# Reading a nanobody interface on GH15501, mutation by mutation

The surface this nanobody covers on GH15501, a protein from Diptera, combines a few short stretches of strand with the neighboring loops. One loop is rich in asparagine, serine and glycine, while the rest of the patch offers leucine, methionine, proline and aromatic side chains. All structures and outcomes here are computed by a predictive model, and none is measured.

The target sequence is: MDLHSLFKAVLILYIIRAESSYIVNGLDLQGPIFLHEPPHRVEFSNNSGGLIECSGHGSPPPEVEWTPIPPQQDMVFQLSNGSMMFYPFTAEKYRHEVHATVYRCKLRNLVGTVLSREVHVRGGK

The starting nanobody, 117 residues long, is: QVQLQESGGGLVQPGGSLRLSCAASGFTFPPYYMRWYRQAPGEEREFVAFIFSKYGVTNYADSVKGRFTISRDNGKNTLYLQMNSLKPEDTAVYFCVANDDDGKESWGQGTQVTVSS

Co-folded model of the target and the binder:
């Protein structure tokens, strides 16, 4: 590759990078939308555990928050995509405030916020 | 009655690979949530990876991300851990864990992995 061709290639890459940065930072922002909105009712058995899917799309990618759950590593685990997983549990580990309550998932980015429907959980059937 | 039996451990050089297996038997329902833990001498048991096979979900400890792969053969009720780019820090007894029909944890006896030149 001669110096003229190399200069053109570097200039083109610089322009592409500038355009991509400008597009990402200014022109293609999108508020959150649900890809997997949680269902109104979720049931699972104590020996299988359960999963409530919540994921969304947006630019920048949205953060996922659940209410009313504080994170508890021995009962519930939030996946990297934001979905909430319930570990299997013995009958003595059942907690009404965890396994039989109403949750909501929230997606948020710098453009906006969306809330899921209420999710009525019944674990331990 | 529920049994988990690990295999595939051994001595390997740094940078090498091993594949651990865990045969699960005695479950009335397929155990959907299975995982690997490990314990180095003098240390507490450490989470390595889980698979929640019903939903196709996997997760890894930061120390093994990109090097280890958890998988499962549902037809054979066998859990696997593919370990690549092994380091001396990976030396430990590796345990397979699942929950029985009552939701209680069941642990295998473990398989020794030693990474040493």
């Amino acid at each position: 590759m001669d110096l003229h061709s190399l200069f053109k290639a570097v200039l083109i890459l610089y322009i592409i990078r500038a355009e991509s940065s400008y597009i990402v930072n200014g022109l293609d922002l999108q508020g959150p939308i649900f890809l997997h909105e949680p269902p109104h009712r979720v049931e699972f058995s104590n020996n299988s555990g359960g999963l409530i899917e919540c994921s969304g799309h947006g630019s920048p990618p949205p953060e996922v928050e659940w209410t009313p759950i504080p994170p508890q590593q021995d009962m519930v685990f939030q996946l990297s995509n934001g979905s909430m997983m319930f570990y299997p549990f013995t009958a003595e580990k059942y907690r009404h405030e965890v396994h039989a309550t109403v949750y909501r998932c929230k997606l948020r980015n710098l453009v906006g916020t969306v809330l899921s429907r209420e999710v009525h959980v019944r674990g331990g059937k | 009655q529920v049994q988990l039996q690990e295999s595939g451990g051994g001595l390997v050089q740094p940078g090498g690979s091993l594949r651990l297996s865990c045969a699960a038997s005695g479950f009335t329902f397929p155990p959907y949530y299975m995982r690997w833990y490990r314990q180095a001498p003098g240390e507490e048991r450490e989470f390595v990876a889980f698979i929640f096979s019903k939903y196709g979900v996997t997760n890894y400890a930061d120390s093994v991300k990109g090097r280890f792969t958890i998988s499962r053969d549902n037809g054979k009720n066998t859990l696997y851990l593919q370990m690549n780019s092994l380091k001396p820090e990976d030396t430990a007894v590796y345990f397979c864990v699942a929950n029985d029909d009552d939701g209680k944890e069941s642990w295998g006896q473990g398989t020794q992995v030693t990474v040493s030149s």

Numbering runs sequentially along each chain, without an antibody numbering scheme. At the start, the binder's CDR1 rests on target S48, M85, Y87 and P88. CDR2 covers target G49 to L51, F77, L79 and M85, and CDR3 reaches target N46, N47 and P88. Each round mutates the best design so far, the incumbent, and is judged against it.

## Round 1: F52I

F52I, in CDR2, is predicted to be severely damaging. Binder F52 lies against target G49, G50 and M85, whereas the isoleucine variant has no reliable docked arrangement. Glycines leave the backbone exposed, so a flat ring may fit there better than a branched aliphatic side chain.

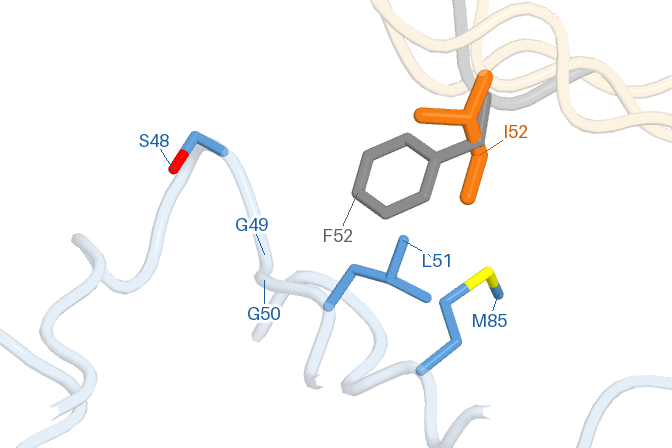
F52I laid onto the earlier pose beside target G49, G50 and M85, with the old side chain gray, the new one orange and target residues blue. Throughout, dashed lines are the polar contacts of just the one model drawn; some don't hold up in repeat predictions, and the text doesn't count them.

## Round 2: Y55R

Y55R, also in CDR2, is computed to be highly unfavorable. The tyrosine covers target G50 and L51, and with arginine the model cannot place the binder with confidence. A flexible, charged side chain is probably a poor substitute for a ring lying over glycine and leucine.

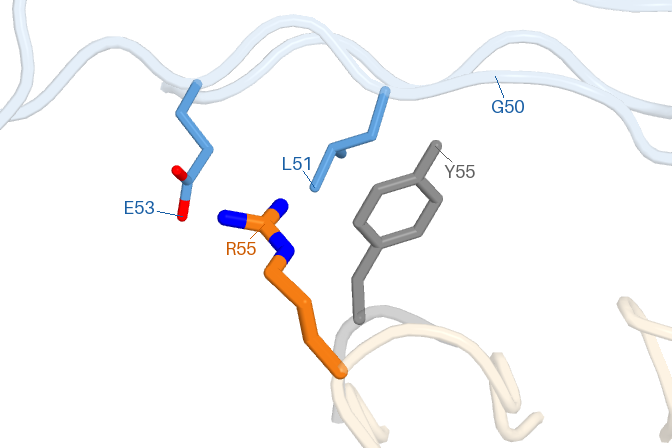
Y55R superimposed on the earlier pose, with target G50, L51 and E53.

## Round 3: N99Q

For N99Q in CDR3, the prediction is strongly damaging. Binder N99 sits against target P88, and the glutamine variant yields no dependable pose. The amide is retained and only a methylene is added, which suggests that side-chain length matters here.

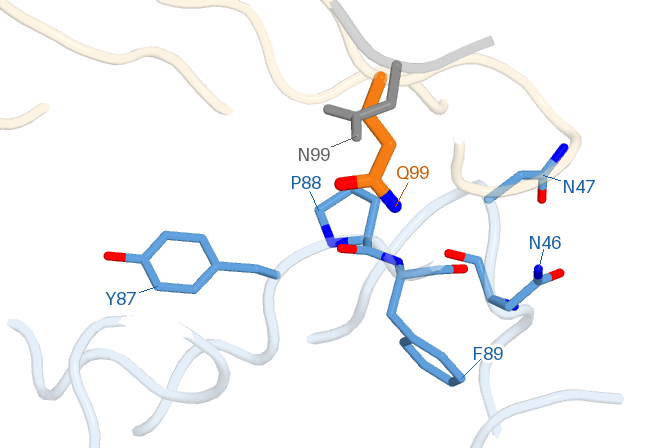
N99Q laid onto the earlier pose, near target N46, N47, Y87, P88 and F89.

## Round 4: F29I

F29I in CDR1 is predicted to be tolerated, with essentially no change. Both phenylalanine and isoleucine merely graze target N47, so the ring seems to contribute little directly. With no gain, the incumbent keeps F29.

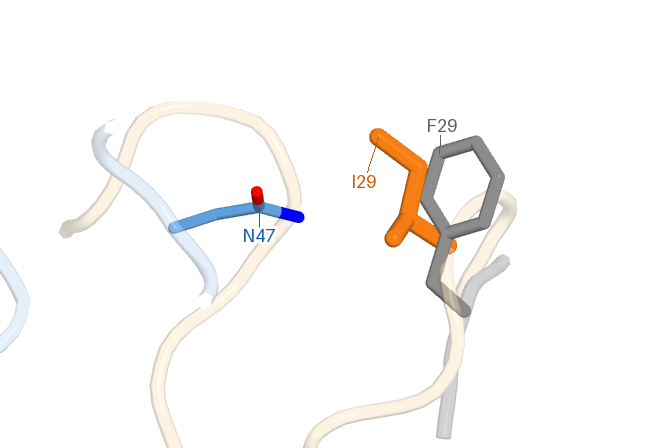
F29I beside target N47.

## Round 5: F29W

At the same position, F29W is computed to be very unfavorable. The faint contact with target N47 gives way to an uncertain pose, and so small a contact does not explain the loss. Since isoleucine is accepted, the bulkier indole may disturb the shape of CDR1.

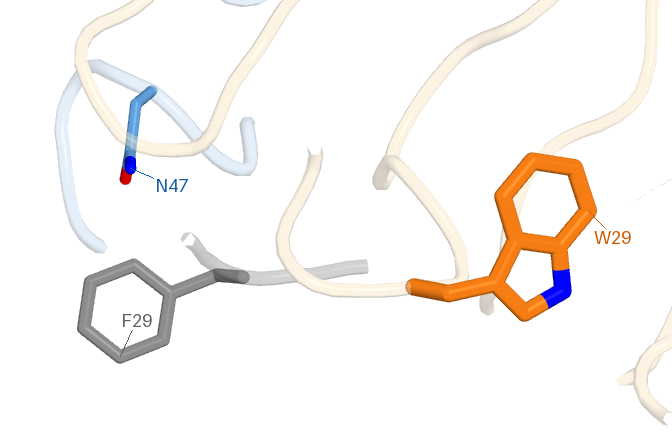
F29W overlaid on the earlier pose, next to target N47.

## Round 6: Y55N

Y55N is predicted to do heavy damage. Binder Y55 lies over target G50 and L51, but the asparagine variant finds no convincing placement. A short polar residue fares as poorly as the long charged one, pointing to a need for the tyrosine's broad aromatic face.

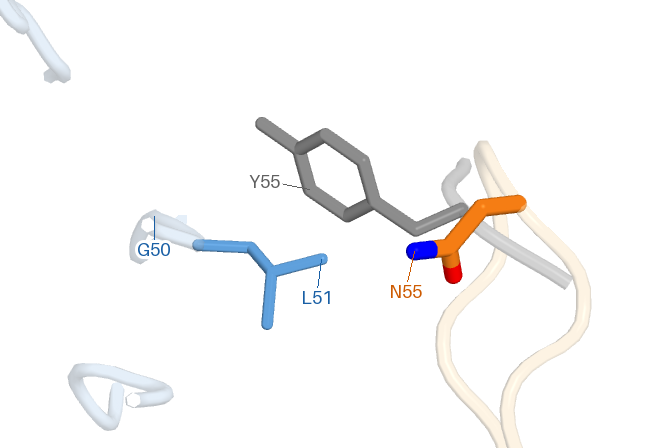
Y55N laid onto the earlier pose, with target G50 and L51.

## Round 7: N99H

N99H comes out as unfavorable in the computation, though less so than N99Q. Again, the contact of binder N99 with target P88 is replaced by a pose that cannot be trusted. Both substitutes are larger than asparagine, so room beside the proline may be limited.

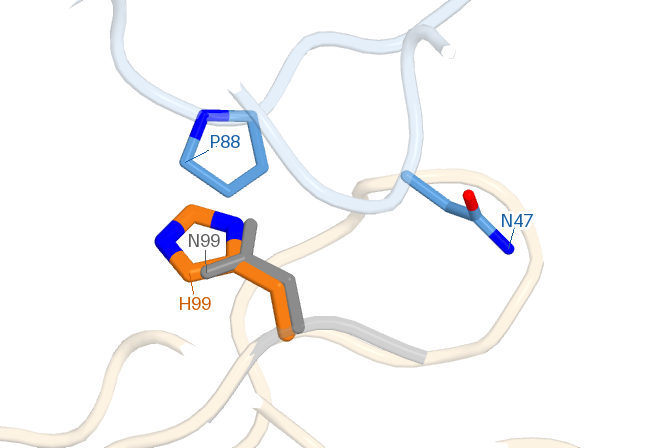
N99H with target N47 and P88.

## Round 8: F52H

F52H is predicted to be advantageous. Where phenylalanine lies against target G49, G50 and M85, histidine makes a hydrogen bond to the backbone of target S48. CDR1 also gains backbone hydrogen bonds, from binder F29 to target N47 and from binder P30 and Y32 to target S48. Meanwhile, binder F50 and N59 lose their packing against target F77.

Histidine keeps the flat ring that isoleucine lacks and adds polar nitrogens, which plausibly suits a loop with exposed backbone. F52H joins the incumbent.

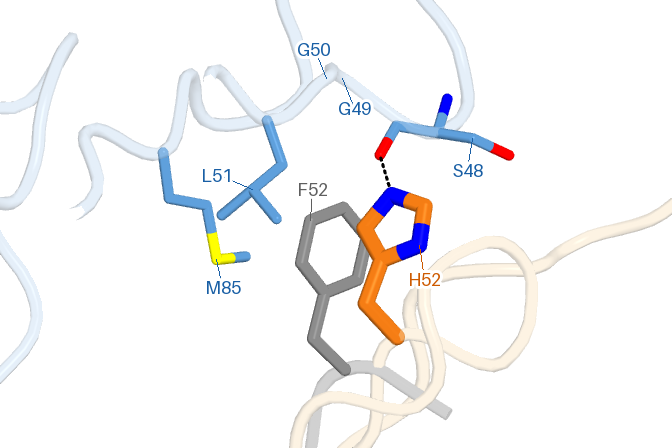
F52H among target S48, G49, G50, L51 and M85.

## Round 9: F50W and N59T

Together, the CDR2 mutations F50W and N59T are predicted to be tolerated, leaving the design about level. Binder position 50 moves its packing from target M85 to L79, while binder H52 picks up M85. Position 59 trades a glancing contact with target F77 for one with L79. The pair seems to redistribute hydrophobic contact without improving it, and neither mutation is kept.

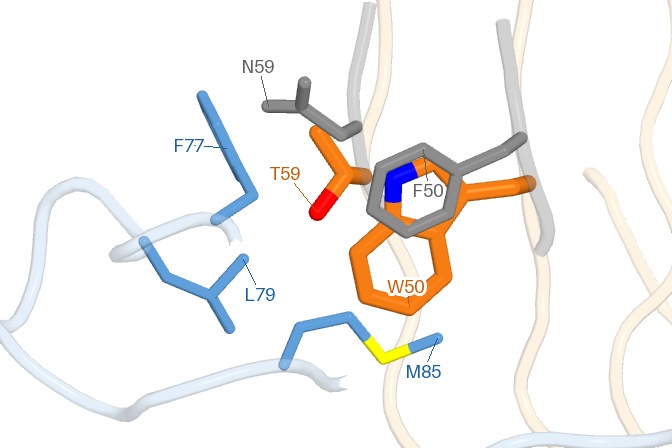
F50W and N59T with target F77, L79 and M85.

## Round 10: S53D

S53D in CDR2 is computed to be deeply unfavorable. Binder S53 has no consistent contact with the target, yet the aspartate variant has no credible pose. The contacts offer no explanation, although a new charge could unsettle the loop that carries binder H52 and Y55.

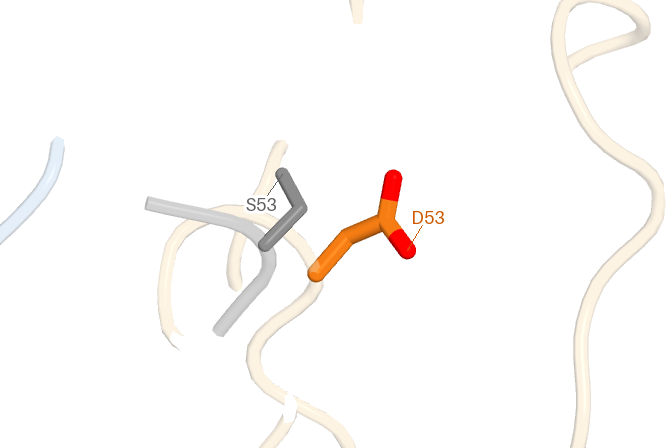
S53D, with no target residue close enough to be drawn.

## Round 11: Y33L and F50L

Combining Y33L in CDR1 with F50L in CDR2 is predicted to be advantageous. Binder Y33 spans target S48, M85, Y87 and P88 in the incumbent, while leucine keeps only Y87 and P88. At binder position 50, leucine retains the contact with target M85.

New packing appears between binder Y32 and target N47, binder R35 and target Y87, and binder H52 and target M85. The CDR1 backbone hydrogen bonds gained in round 8 disappear, so they are evidently dispensable in this setting. Smaller hydrophobic side chains may let their neighbors settle closer, but neither mutation is tested alone, so the credit belongs to the pair. Both are carried forward.

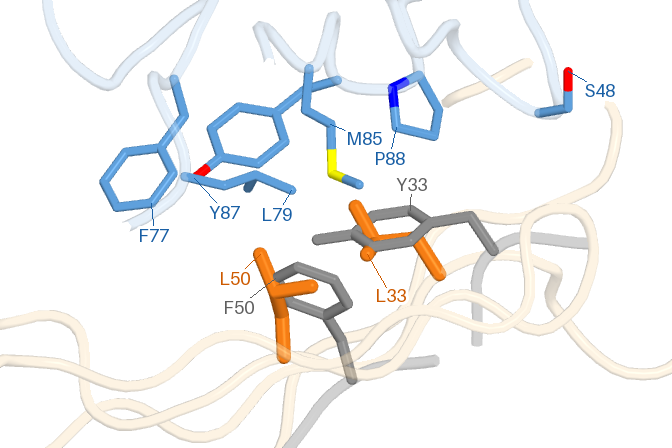
Y33L and F50L with target S48, F77, L79, M85, Y87 and P88.

## Round 12: D101N

The model predicts that D101N in CDR3 is tolerated, with no clear effect. Aspartate and asparagine each just brush target N47, and a new contact between binder K104 and target T90 brings no evident benefit. The negative charge appears unnecessary, but the incumbent retains D101.

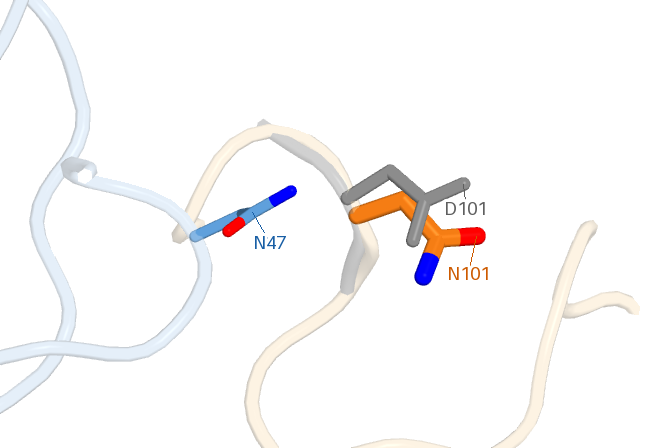
D101N next to target N47.

## Round 13: Y55N

Y55N, now made in the updated incumbent, is predicted to be severely damaging. Here binder Y55 both covers target G50 and L51 and forms a hydrogen bond to the backbone of target G49. With asparagine the binder docks differently, and the new residue only skims target Y87. The tyrosine probably helps fix the binder's orientation, a role the intervening mutations have not taken over.

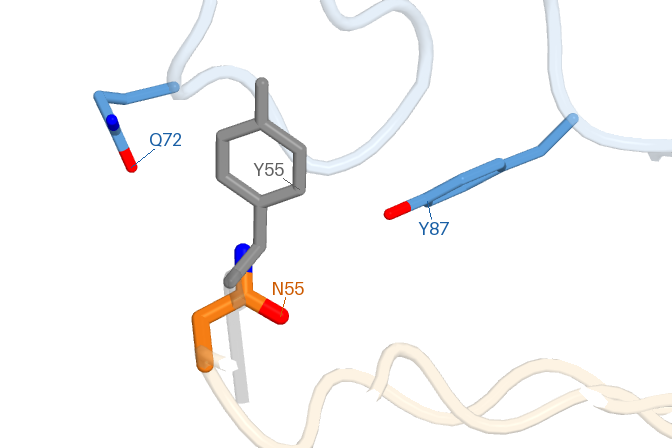
Y55N with the old binder laid onto the new pose, near target Q72 and Y87.

## Round 14: G103N

G103N in CDR3 is computed to be unfavorable. The glycine lies lightly against target N46, N47, P88, F89 and T90. Asparagine forms hydrogen bonds with target N47 and the backbones of N46 and F89, and presses against F89 and T90.

However, binder R35 loses target Y87, and binder D102 loses its backbone hydrogen bond to target N46. The added side chain may gain its own contacts by pushing the rest of the binder out of position.

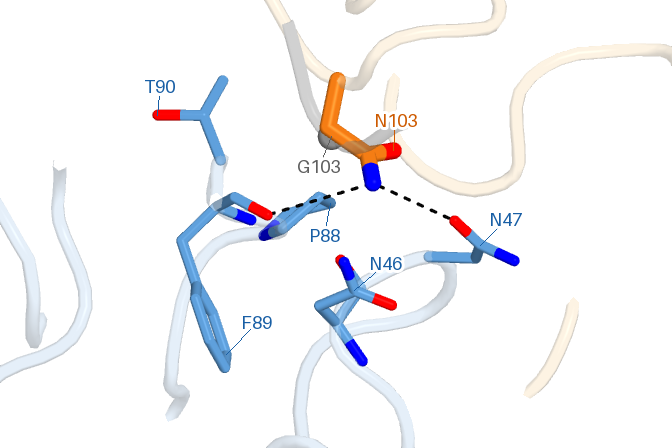
G103N among target N46, N47, P88, F89 and T90.

## Round 15: G103T

With G103T, the prediction is strongly damaging. In place of glycine's light touch, threonine contacts target N47, F89 and T90 and forms hydrogen bonds to the backbones of the latter two. The same interactions of binder R35 and D102 are lost. Both results suggest a need for glycine's small size or backbone freedom, with a branched side chain being harder still to accommodate.

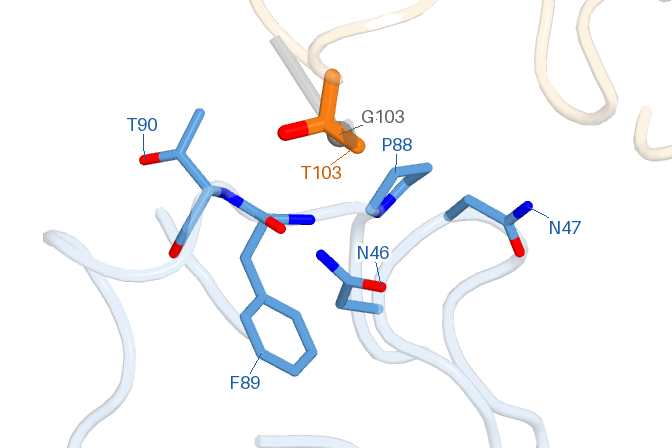
G103T among target N46, N47, P88, F89 and T90.

## The resulting design

The best design is the incumbent from round 11, carrying Y33L, F50L and F52H. It is computed to be far more favorable than the start and has a confidently predicted interface, though whether it really binds is unknown.

Its sequence is: QVQLQESGGGLVQPGGSLRLSCAASGFTFPPYLMRWYRQAPGEEREFVALIHSKYGVTNYADSVKGRFTISRDNGKNTLYLQMNSLKPEDTAVYFCVANDDDGKESWGQGTQVTVSS

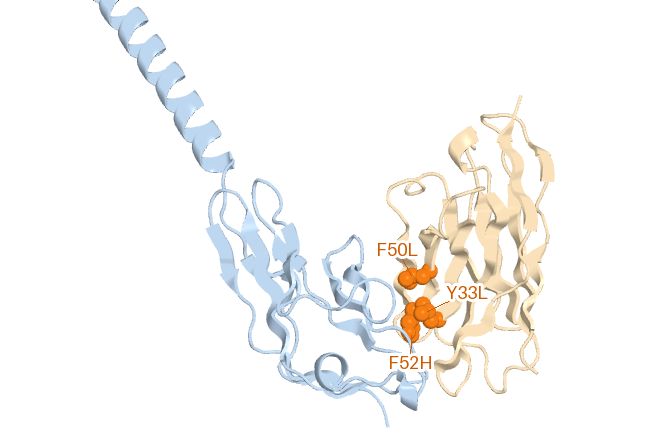
The whole final complex, with the target pale blue, the binder pale orange and the side chains that differ from the start as orange spheres.

## What this target wants from a binder

Along target S48 to L51, the predictions favor flat rings that can also form hydrogen bonds. Binder H52 reaches the backbone of target S48, and binder Y55 reaches that of G49 while covering G50 and L51.

Over target M85, Y87 and P88, they favor the leucine pair at binder positions 33 and 50, supported by R35 and a compact N99. Around this center, binder Y32 meets target N47 and S48, and the backbone of binder D102 engages target N46. Binder framework residue F47 rests on target F77, while binder N59 contacts target L79 and forms hydrogen bonds with S80.

The predictions argue against isoleucine at binder position 52, arginine or asparagine at 55, tryptophan at 29, aspartate at 53 and larger residues at 99. They also favor leaving G103 as glycine, since the side chains tried there add contacts while the interface as a whole gets worse.